The target is the sensor of an ECF-type sigma factor from unclassified Bacteroidota.

Target sequence: MKKLNLLFIVIVTFYYNSYAQCDENCKRMEQIKSQKVAFITNKLQLTVEESQQFWPLYNEKNKKAEDLDKQEKIVMRNYKKNKENLTSNELELLSDKLMEIELTCAKLDAEYYQKYKKVLPVNKILELNVAERQFKHELLKQLKGCNVAKE

Starting minibinder: SERRRRVRRWLESLSPDNLVILRAIMQDEARRLRHLNPRLHRLSKAIVGAAADFYTARRAGDPRAERYLDELTDAYVQDPRADAAVDAALS

The predicted pose of the binder on its target:
């Protein structure tokens, strides 16, 4: 009786622990990030030194950009949820915050461009934009291939 | 409209993995377009947000998933790039 109840508890606990782990979406996003690093490193012919200096900066910028995206999402959700009840002054505050976020994003781009210039030759910085668009094309191929395979 | 119904069905059919791919594409487009095309920049962000909401609601069994799918569809059909992507995905 106790051993059977313990086995049932272990099975139920296993299901709950599996439910709490990194989901498929999280795992897929990490795979995409790894694919992006490999693709761009190869496309730009980054040296070991360039890769070691560049990728931390790239990741740092993207984390800051993600934080700004979250702030913008919060402002827009507040507007959508409350718009019938917002005063003119409150609407102005939300609008001003959105403009501030846009300005901060532009400053972030400029800041990291200057940081990239310290660790990459400028031709590779220009090629980065091309390589990023090429990576998006590779991701689009994955989306198309998945749909075709299911036929 | 007929086009909207086709886009909605395609978006609804996307697996969790494909929704992540769509979000990654549109997130990169949003960053690239911020200063080049503000309208497409905002559409790309709307697609990212709606796709994330749809994924979260569908996974949770939340009935709001249908509303988020409609929001995603409405954002996606306004994107002039969507016709090429949908045609390529369905051909």
């Amino acid at each position: 009786m106790k051993k059977l109840n313990l086995l049932f508890i272990v099975i139920v606990t296993f299901y709950y622990n599996s439910y709490a782990q990194c989901d498929e979406n999280c795992k897929r996003m990490e795979q995409i990030k790894s694919q992006k690093v490999a693709f761009i490193t190869n496309k730009l012919q980054l040296t070991v030194e360039e890769s070691q200096q560049f990728w931390p900066l790239y990741n740092e910028k993207n984390k800051k950009a993600e934080d700004l995206d979250k702030q913008e999402k919060i402002v827009m959700r507040n507007y959508k949820k409350n718009k019938e009840n917002l005063t003119s002054n409150e609407l102005e505050l939300l609008s001003d915050k959105l403009m501030e976020i846009e300005l901060t994003c532009a400053k972030l781009d400029a800041e990291y461009y200057q940081k990239y210039k310290k660790v990459l030759p400028v031709n590779k910085i220009l090629e980065l934009n091309v390589a990023e668009r090429q990576f998006k094309h590779e991701l689009l191929k994955q989306l198309k291939g998945c749909n075709v395979a299911k036929e | 409209s007929e086009r909207r119904r086709r886009v909605r069905r395609w978006l609804e059919s996307l697996s969790p993995d494909n929704l992540v791919i769509l979000r990654a594409i549109m997130q990169d487009e949003a960053r690239r377009l911020r200063h080049l095309n503000p309208r497409l920049h905002r559409l790309s962000k709307a697609i990212v947000g709606a796709a994330a909401d749809f994924y979260t609601a569908r996974r949770a069994g939340d009935p709001r998933a249908e509303r988020y799918l409609d929001e995603l569809t409405d954002a996606y059909v306004q994107d002039p790039r969507a016709d090429a992507a949908v045609d390529a995905a369905l051909s």

Every structure and outcome we discuss is computed, not measured.

## Variant 1: Gln27Lys+Asp53Arg

We begin with binder Gln27, in helix 2, which has no stable target contact, and Asp53, in helix 3, which forms salt bridges with target Lys73 and Arg77. The pair is predicted to be harmless but no help, so the starting design remains our best so far, the incumbent. Lys27 grazes target Met29, and Arg53 finds no lasting partner. Perhaps the lost bridges matter little, or a new one from binder Arg31 to target Asp69 compensates.

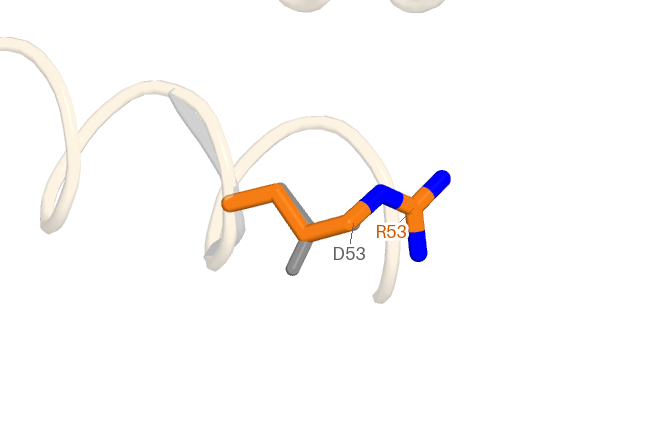
Asp53Arg, with the old binder overlaid on the new pose, the old side chain gray and the new orange; target residues, blue in close-ups, are too distant to appear. Throughout, dashed lines are the polar contacts of just the one model drawn; a bond that most other predictions lack is treated as absent in the text.

## Variant 2: Ala24Glu+Ser91Asn

Binder Ala24, in helix 2, rests against target Ile32, while the terminal Ser91 has no regular partner. Predicted affinity holds about level, and we keep neither edit. Glu24 only brushes target Met29, Ile32 and Leu139, and Asn91 stays free. That hydrophobic patch probably offers a carboxylate little.

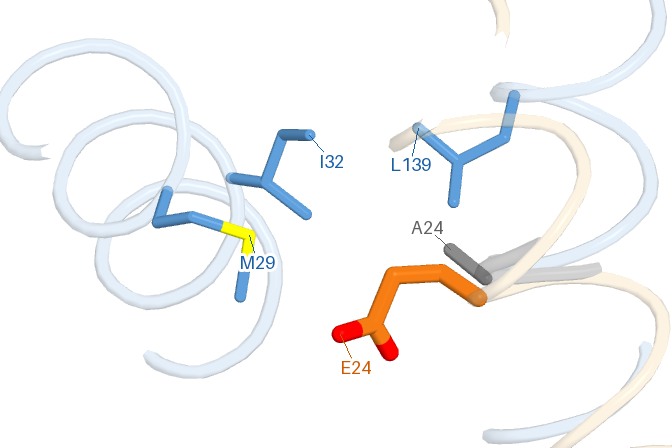
Ala24Glu beside target Met29, Ile32 and Leu139.

## Variant 3: Ile21Val+Gln27Arg

In helix 2, binder Ile21 lies against target Leu139 and Gln142, and Gln27 is unengaged. This variant comes out ahead in the prediction and becomes the incumbent. Val21 meets target Leu139 and Leu143, while Arg27 skims target Met29 and Asp69. Binder Arg31 gains a bridge to target Asp69, and binder Ala89 reaches target Lys144. The smaller valine may seat the helix better, though we cannot separate the two edits.

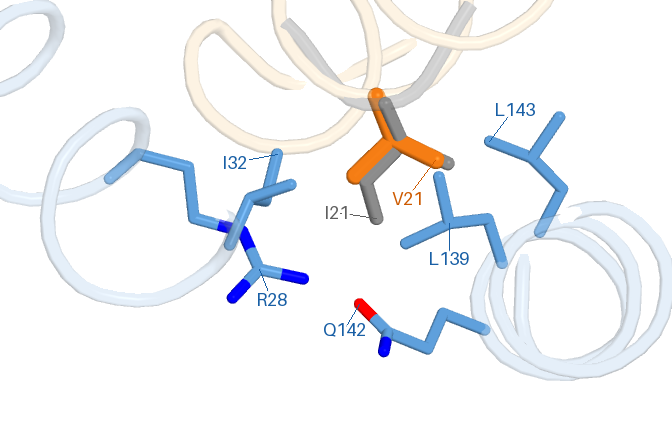
Ile21Val among target Arg28, Ile32, Leu139, Gln142 and Leu143.

## Variant 4: Arg34Asn+Ala88Pro

Binder Arg34, in helix 2, bridges to target Glu72 and Glu102 and leans on target Cys105. Ala88, in helix 5, just reaches target Lys144. The modelled interface deteriorates, and the incumbent stays. In a shifted pose, Asn34 hydrogen-bonds to the target's Asp109 and Cys105 backbone, while Pro88 holds no contact. Losing the charge could be responsible, as could putting proline in a helix.

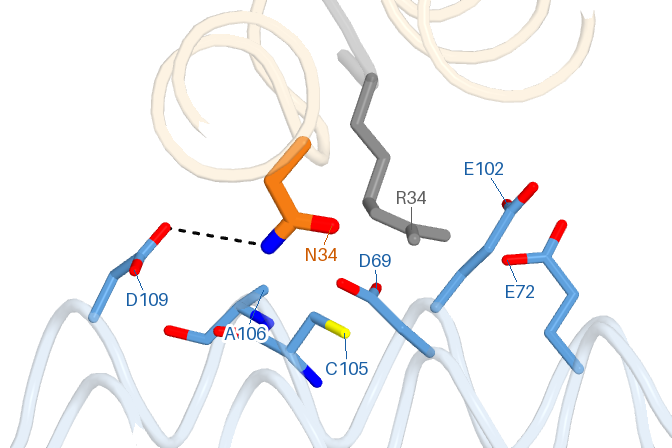
Arg34Asn with target Glu72, Glu102, Cys105 and Asp109.

## Variant 5: Glu29Leu

Now take binder Glu29, in helix 2, which lies along target Lys136 and forms a salt bridge with it. Predicted affinity falls sharply, so the edit is dropped. No reliable pose emerges, leaving us no new contacts to inspect. Leucine cannot pair with lysine's charge, which suggests that the bridge matters.

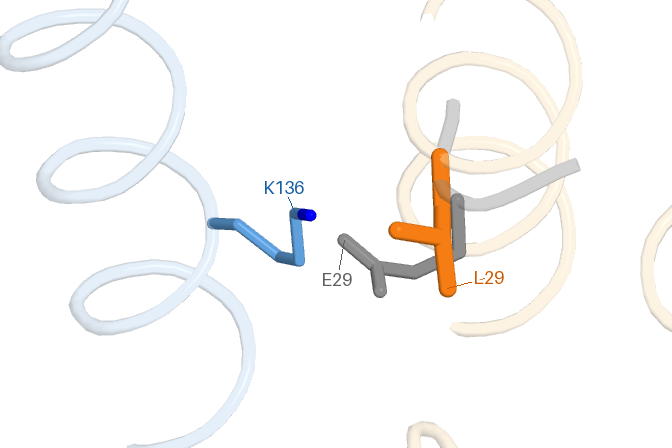
Glu29Leu next to target Lys136.

## Variant 6: Leu14Lys+Ala88Tyr

Binder Leu14 sits in a loop without a persistent target contact, and Ala88 lightly touches target Lys144. Together the edits are predicted to be very harmful, and both are discarded. The binder cannot be placed with confidence, so contacts offer no explanation. Lysine might disturb the binder's own packing, or tyrosine might be too bulky.

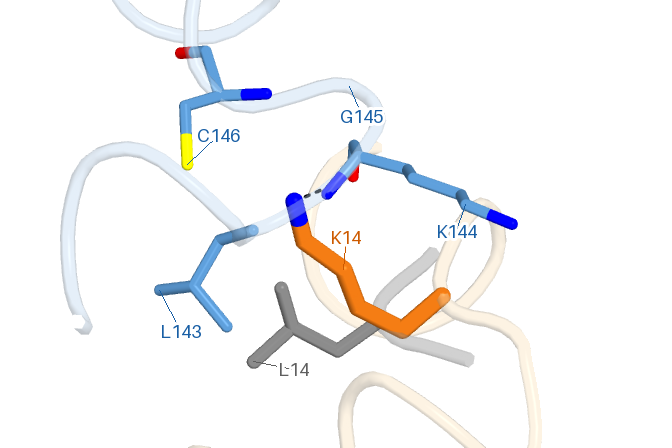
Leu14Lys near target Leu143, Lys144, Gly145 and Cys146.

## Variant 7: Arg31Lys+Tyr55Leu

Binder Arg31, in helix 2, rests on target Ala65 and bridges to target Asp69. Tyr55, in helix 3, contacts target Asn25. The variant comes out far behind in the prediction and is set aside. Lys31 loses the bridge, hydrogen-bonds to target Asn62 and sits near the like charge of target Lys36. Leu55 hardly reaches target Asn25. Arginine's reach may be important, although the lost tyrosine could contribute.

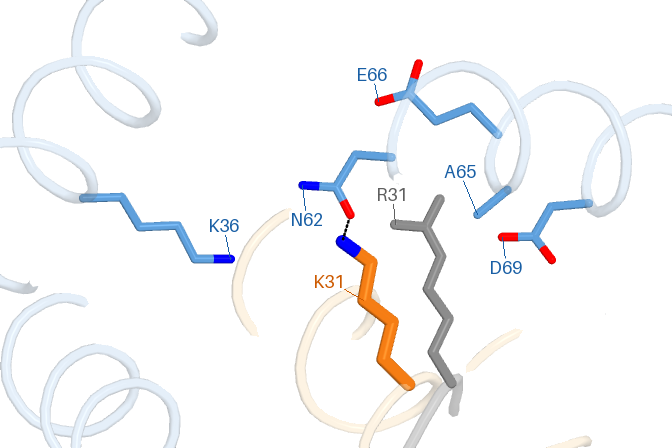
Arg31Lys with target Lys36, Asn62, Ala65 and Asp69.

## Variant 8: Arg31Asp

Here binder Arg31, the partner of target Ala65 and Asp69, changes alone. The edit is expected to reduce affinity greatly, and we keep the arginine. There is no trustworthy pose, but a short acid facing target Asp69 would plausibly turn attraction into repulsion.

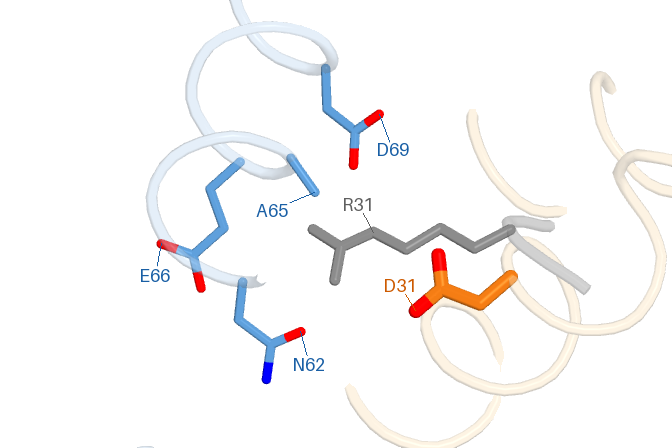
Arg31Asp with target Asn62, Ala65, Glu66 and Asp69.

## Variant 9: Arg34Lys

We return to binder Arg34, with its bridges to target Glu72 and Glu102 and its contact with target Cys105. Predicted affinity falls, leaving the incumbent in place. Lys34 still lies against target Glu102 but forms neither bridge. Positive charge alone seems insufficient here; arginine's longer side chain and broad tip probably span the acids better.

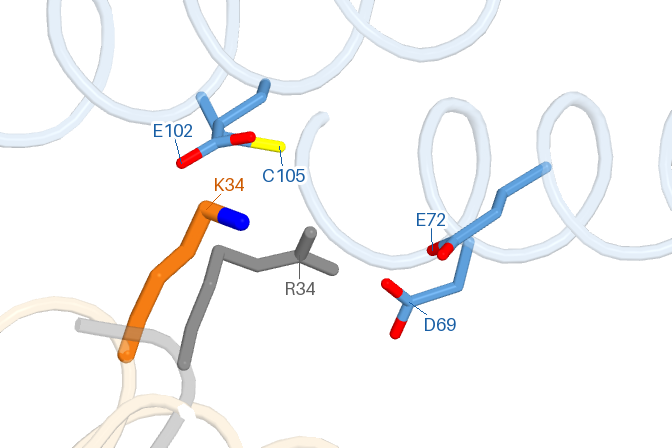
Arg34Lys beside target Asp69, Glu72, Glu102 and Cys105.

## Variant 10: Val21Ile+Asp28Thr

Binder Val21 touches target Leu139 and Leu143, and Asp28, further along helix 2, bridges to target Lys36. The pair is predicted to be harmful and is not retained. Ile21 contacts target Arg28 and Leu139, while Thr28 trades the bridge for packing against target Glu132. Binder Arg31 loses its bridge to target Asp69 and sits near target Lys36. Either the added bulk or the missing acid may unsettle this charge network.

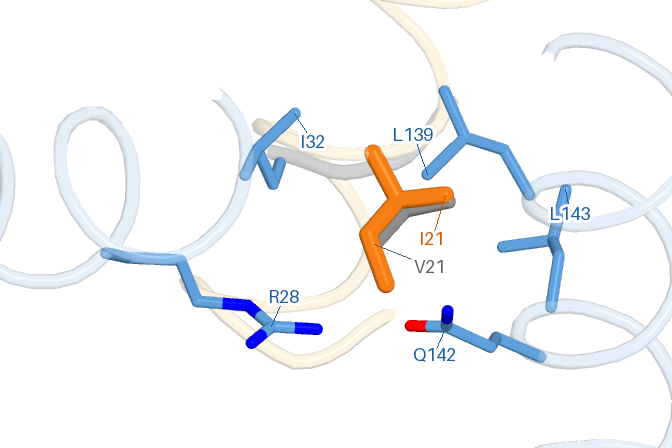
Val21Ile among target Arg28, Ile32, Leu139 and Leu143.

## Variant 11: Ala24Val+Ala85Asp

Binder Ala24 now makes only glancing contact with target Ile32, as does Ala85, in helix 5, with target Leu140. The modelled interface improves greatly, giving us a new incumbent. With the pose shifted, Val24 nestles against target Met29 and Ile32, and Asp85 bridges to target Lys136 while resting on target Leu140. Binder Leu14 also picks up target Leu143. Fuller hydrophobic packing and the added charge pair are both plausible causes.

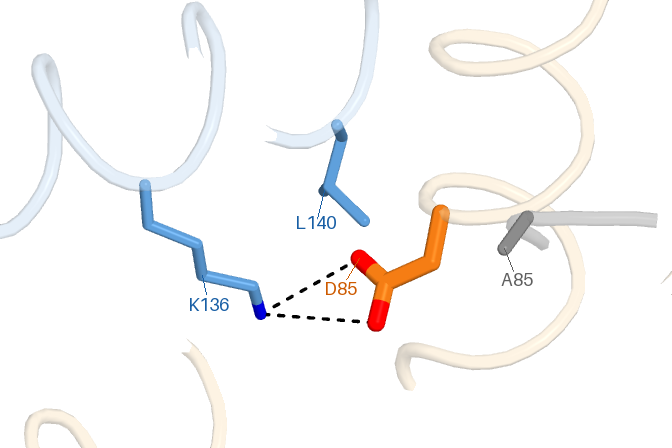
Ala85Asp with target Lys136 and Leu140.

## Variant 12: Glu29Arg

Binder Glu29 now shares target Lys136 with binder Asp85. Reversing its charge puts the variant far behind in the prediction, so glutamate stays. The pose moves, and Arg29 has no consistent partner. Repulsion from the lysine may contribute, but since leucine also fares badly, the common explanation is probably the lost acid.

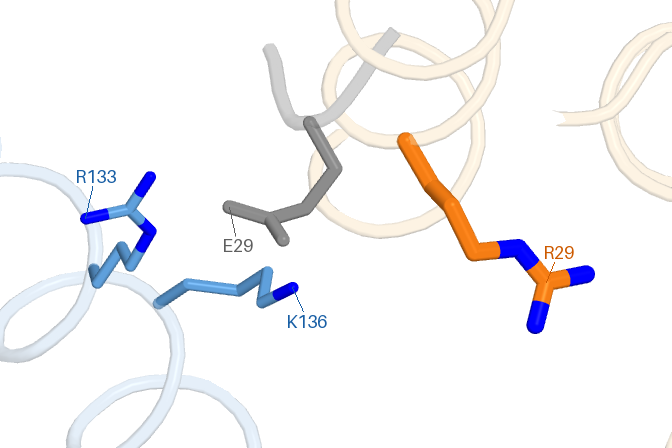
Glu29Arg near target Arg133 and Lys136.

## Variant 13: Leu14Trp+Arg34Leu

In this incumbent, binder Leu14 contacts target Leu143, while Arg34 bridges to target Glu102 and touches target Cys105. Predicted affinity falls steeply, and neither edit survives. Trp14 and Leu34 keep those neighbours, but the bridge disappears, and binder Val21 loses target Arg28 and Ile32. That fits the earlier losses at position 34, though tryptophan's bulk may share the blame.

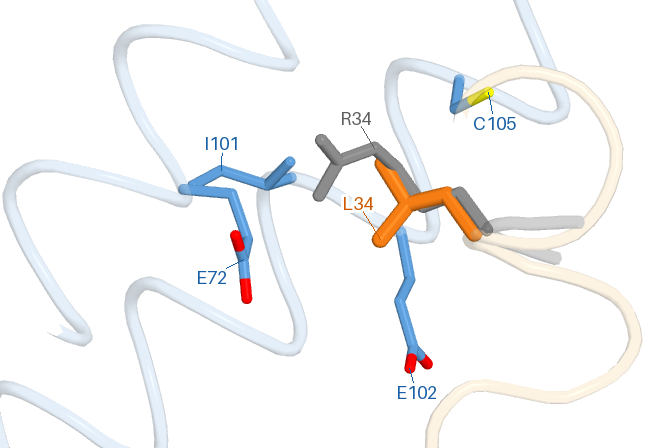
Arg34Leu, with the old binder overlaid on the new pose, beside target Glu72, Ile101, Glu102 and Cys105.

## Variant 14: Arg31Phe+Arg81Ile

Binder Arg31 still engages target Ala65 and Asp69, and Arg81, in helix 5, sits near the like charge of target Lys136. The modelled interface deteriorates badly, and the incumbent stands. In an altered pose, Phe31 lies against target Ala65, Glu66 and Asp69, and Ile81 against target Arg133, Lys136 and His137. Notice that this packing apparently cannot replace the bridge to target Asp69, although neither edit is tested alone.

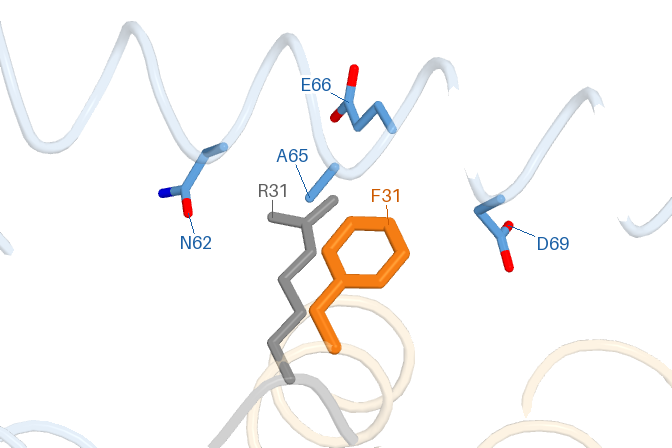
Arg31Phe with target Asn62, Ala65, Glu66 and Asp69.

## Variant 15: Val21Thr+Asp85Glu

Binder Val21 sits among target Arg28, Ile32, Leu139 and Leu143, while Asp85 bridges to target Lys136 and touches target Leu140. These edits are expected to leave affinity about unchanged, and we carry neither forward. The binder shifts, with Thr21 hydrogen-bonding to target Arg28 and retaining target Leu139. Glu85 gives up the bridge but adds packing and a backbone hydrogen bond with target Lys144. The gains may simply offset the losses.

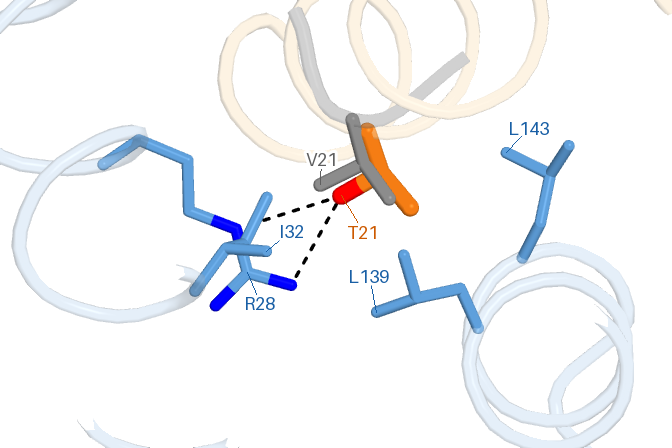
Val21Thr among target Arg28, Ile32, Leu139 and Leu143.

## Variant 16: Trp10Arg+His35Tyr

Binder Trp10, in helix 1, covers target Leu140 and Leu143. His35, in helix 2, touches target Ala106 and hydrogen-bonds to target Asp109. The variant comes out behind in the prediction and is dropped. The pose changes, and Tyr35 keeps both partners, adding a hydrogen bond to the target's Ala106 backbone, while Arg10 disengages. Losing tryptophan's hydrophobic cover seems the likelier cause, but the pair cannot prove it.

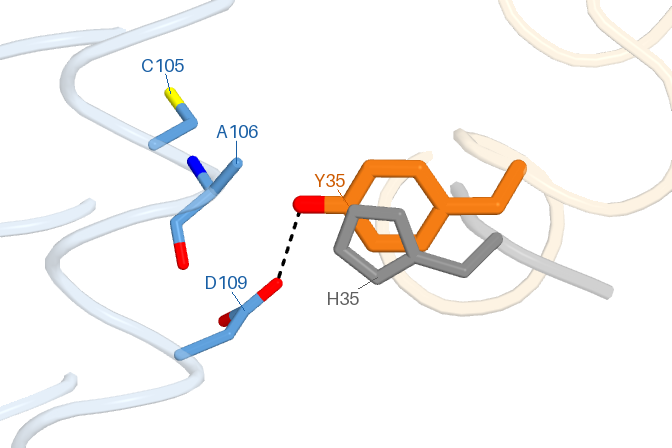
His35Tyr beside target Cys105, Ala106 and Asp109.

## Variant 17: Asn18Glu

Binder Asn18, early in helix 2, rests against target Leu143. With glutamate there, predicted affinity rises, and this becomes the incumbent. Glu18 keeps that contact and hydrogen-bonds to the backbone of target Lys144 and Gly145. Binder Ala89 also gains a backbone hydrogen bond with target Lys144. The longer side chain probably lets a carboxylate reach the backbone amides and secure this target loop.

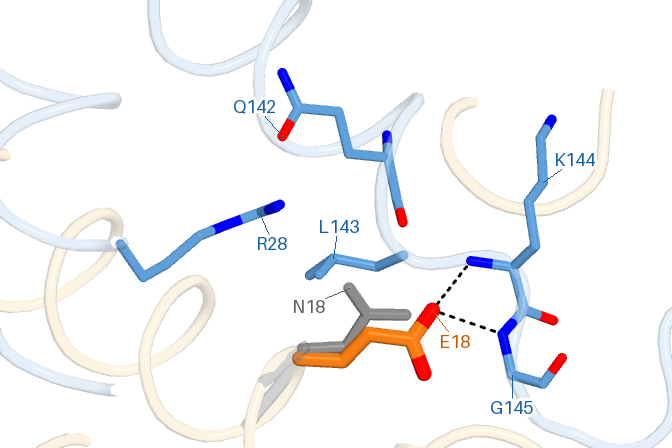
Asn18Glu with target Arg28, Leu143, Lys144 and Gly145.

## Variant 18: Glu18Asn+Asp85Glu

Binder Glu18 engages the target loop from Leu143 to Gly145, and Asp85 contacts target Lys136 and Leu140. The combination is predicted to be strongly harmful, so we keep the incumbent. As the pose shifts, Asn18 loses the loop hydrogen bonds, and Glu85 lies against target Leu140 and Lys144 without a salt bridge. Binder Trp10 and Ser13 lose their hydrogen bonds to the loop too. Glu85 is tolerated alongside Thr21 in variant 15, so any cost it adds to the loss of Glu18 may depend on context.

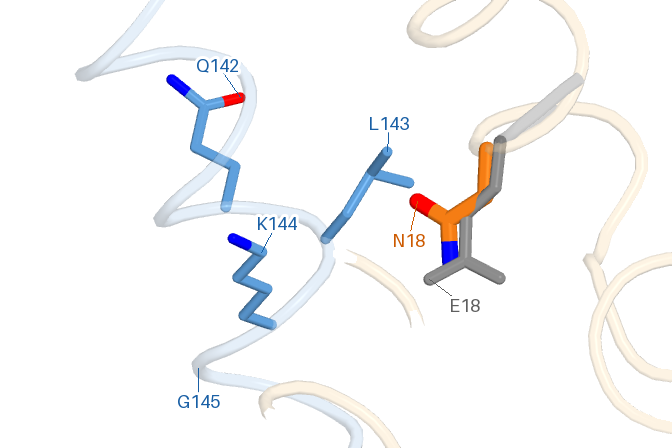
Glu18Asn with target Gln142, Leu143, Lys144 and Gly145.

## What this target wants

The best design carries Asn18Glu+Ile21Val+Ala24Val+Gln27Arg+Ala85Asp. It comes out far ahead of the start in the prediction, with a confidently modelled interface.

Final sequence: SERRRRVRRWLESLSPDELVVLRVIMRDEARRLRHLNPRLHRLSKAIVGAAADFYTARRAGDPRAERYLDELTDAYVQDPRADADVDAALS

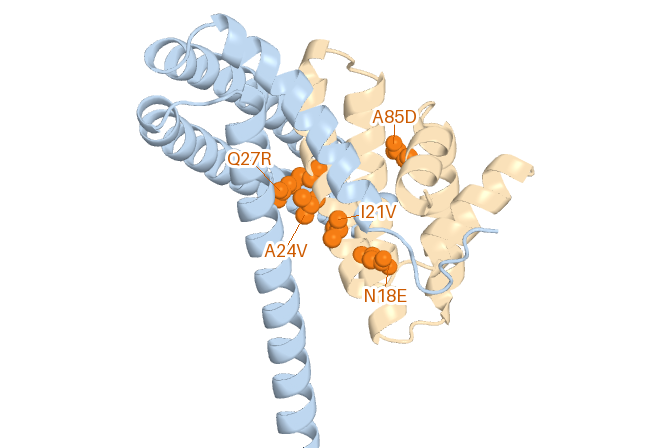
The whole final complex, with the target pale blue, the binder pale orange and side chains that differ from the start as orange spheres.

The predictions favor an interface carried by binder helix 2, with support from helices 1 and 5. Compact hydrophobic side chains at binder positions 21 and 24, together with Ile25, suit the patch formed by target Met29, Ile32, Leu139, Leu140 and Leu143, which binder Trp10 and Leu14 also cover. Both valines arrive in paired edits, so their individual worth is uncertain.

Around that patch, the predictions favor well-placed polar partners. Binder Glu18 holds the target's loop backbone, and binder Glu29 and Asp85 pair with target Lys136. Binder Arg31 reaches target Asp69, Arg34 reaches target Glu102 and Asp109, and Asp28 meets target Lys36. Single edits make the case clearest at binder positions 18, 29, 31 and 34.

For predicted affinity, then, we should avoid removing the acid at binder position 29 or replacing the arginines at 31 and 34, where even lysine loses the modelled bridges. With less certainty, we should also avoid positive charges at binder positions 10 and 14, and proline or a bulky ring at 88.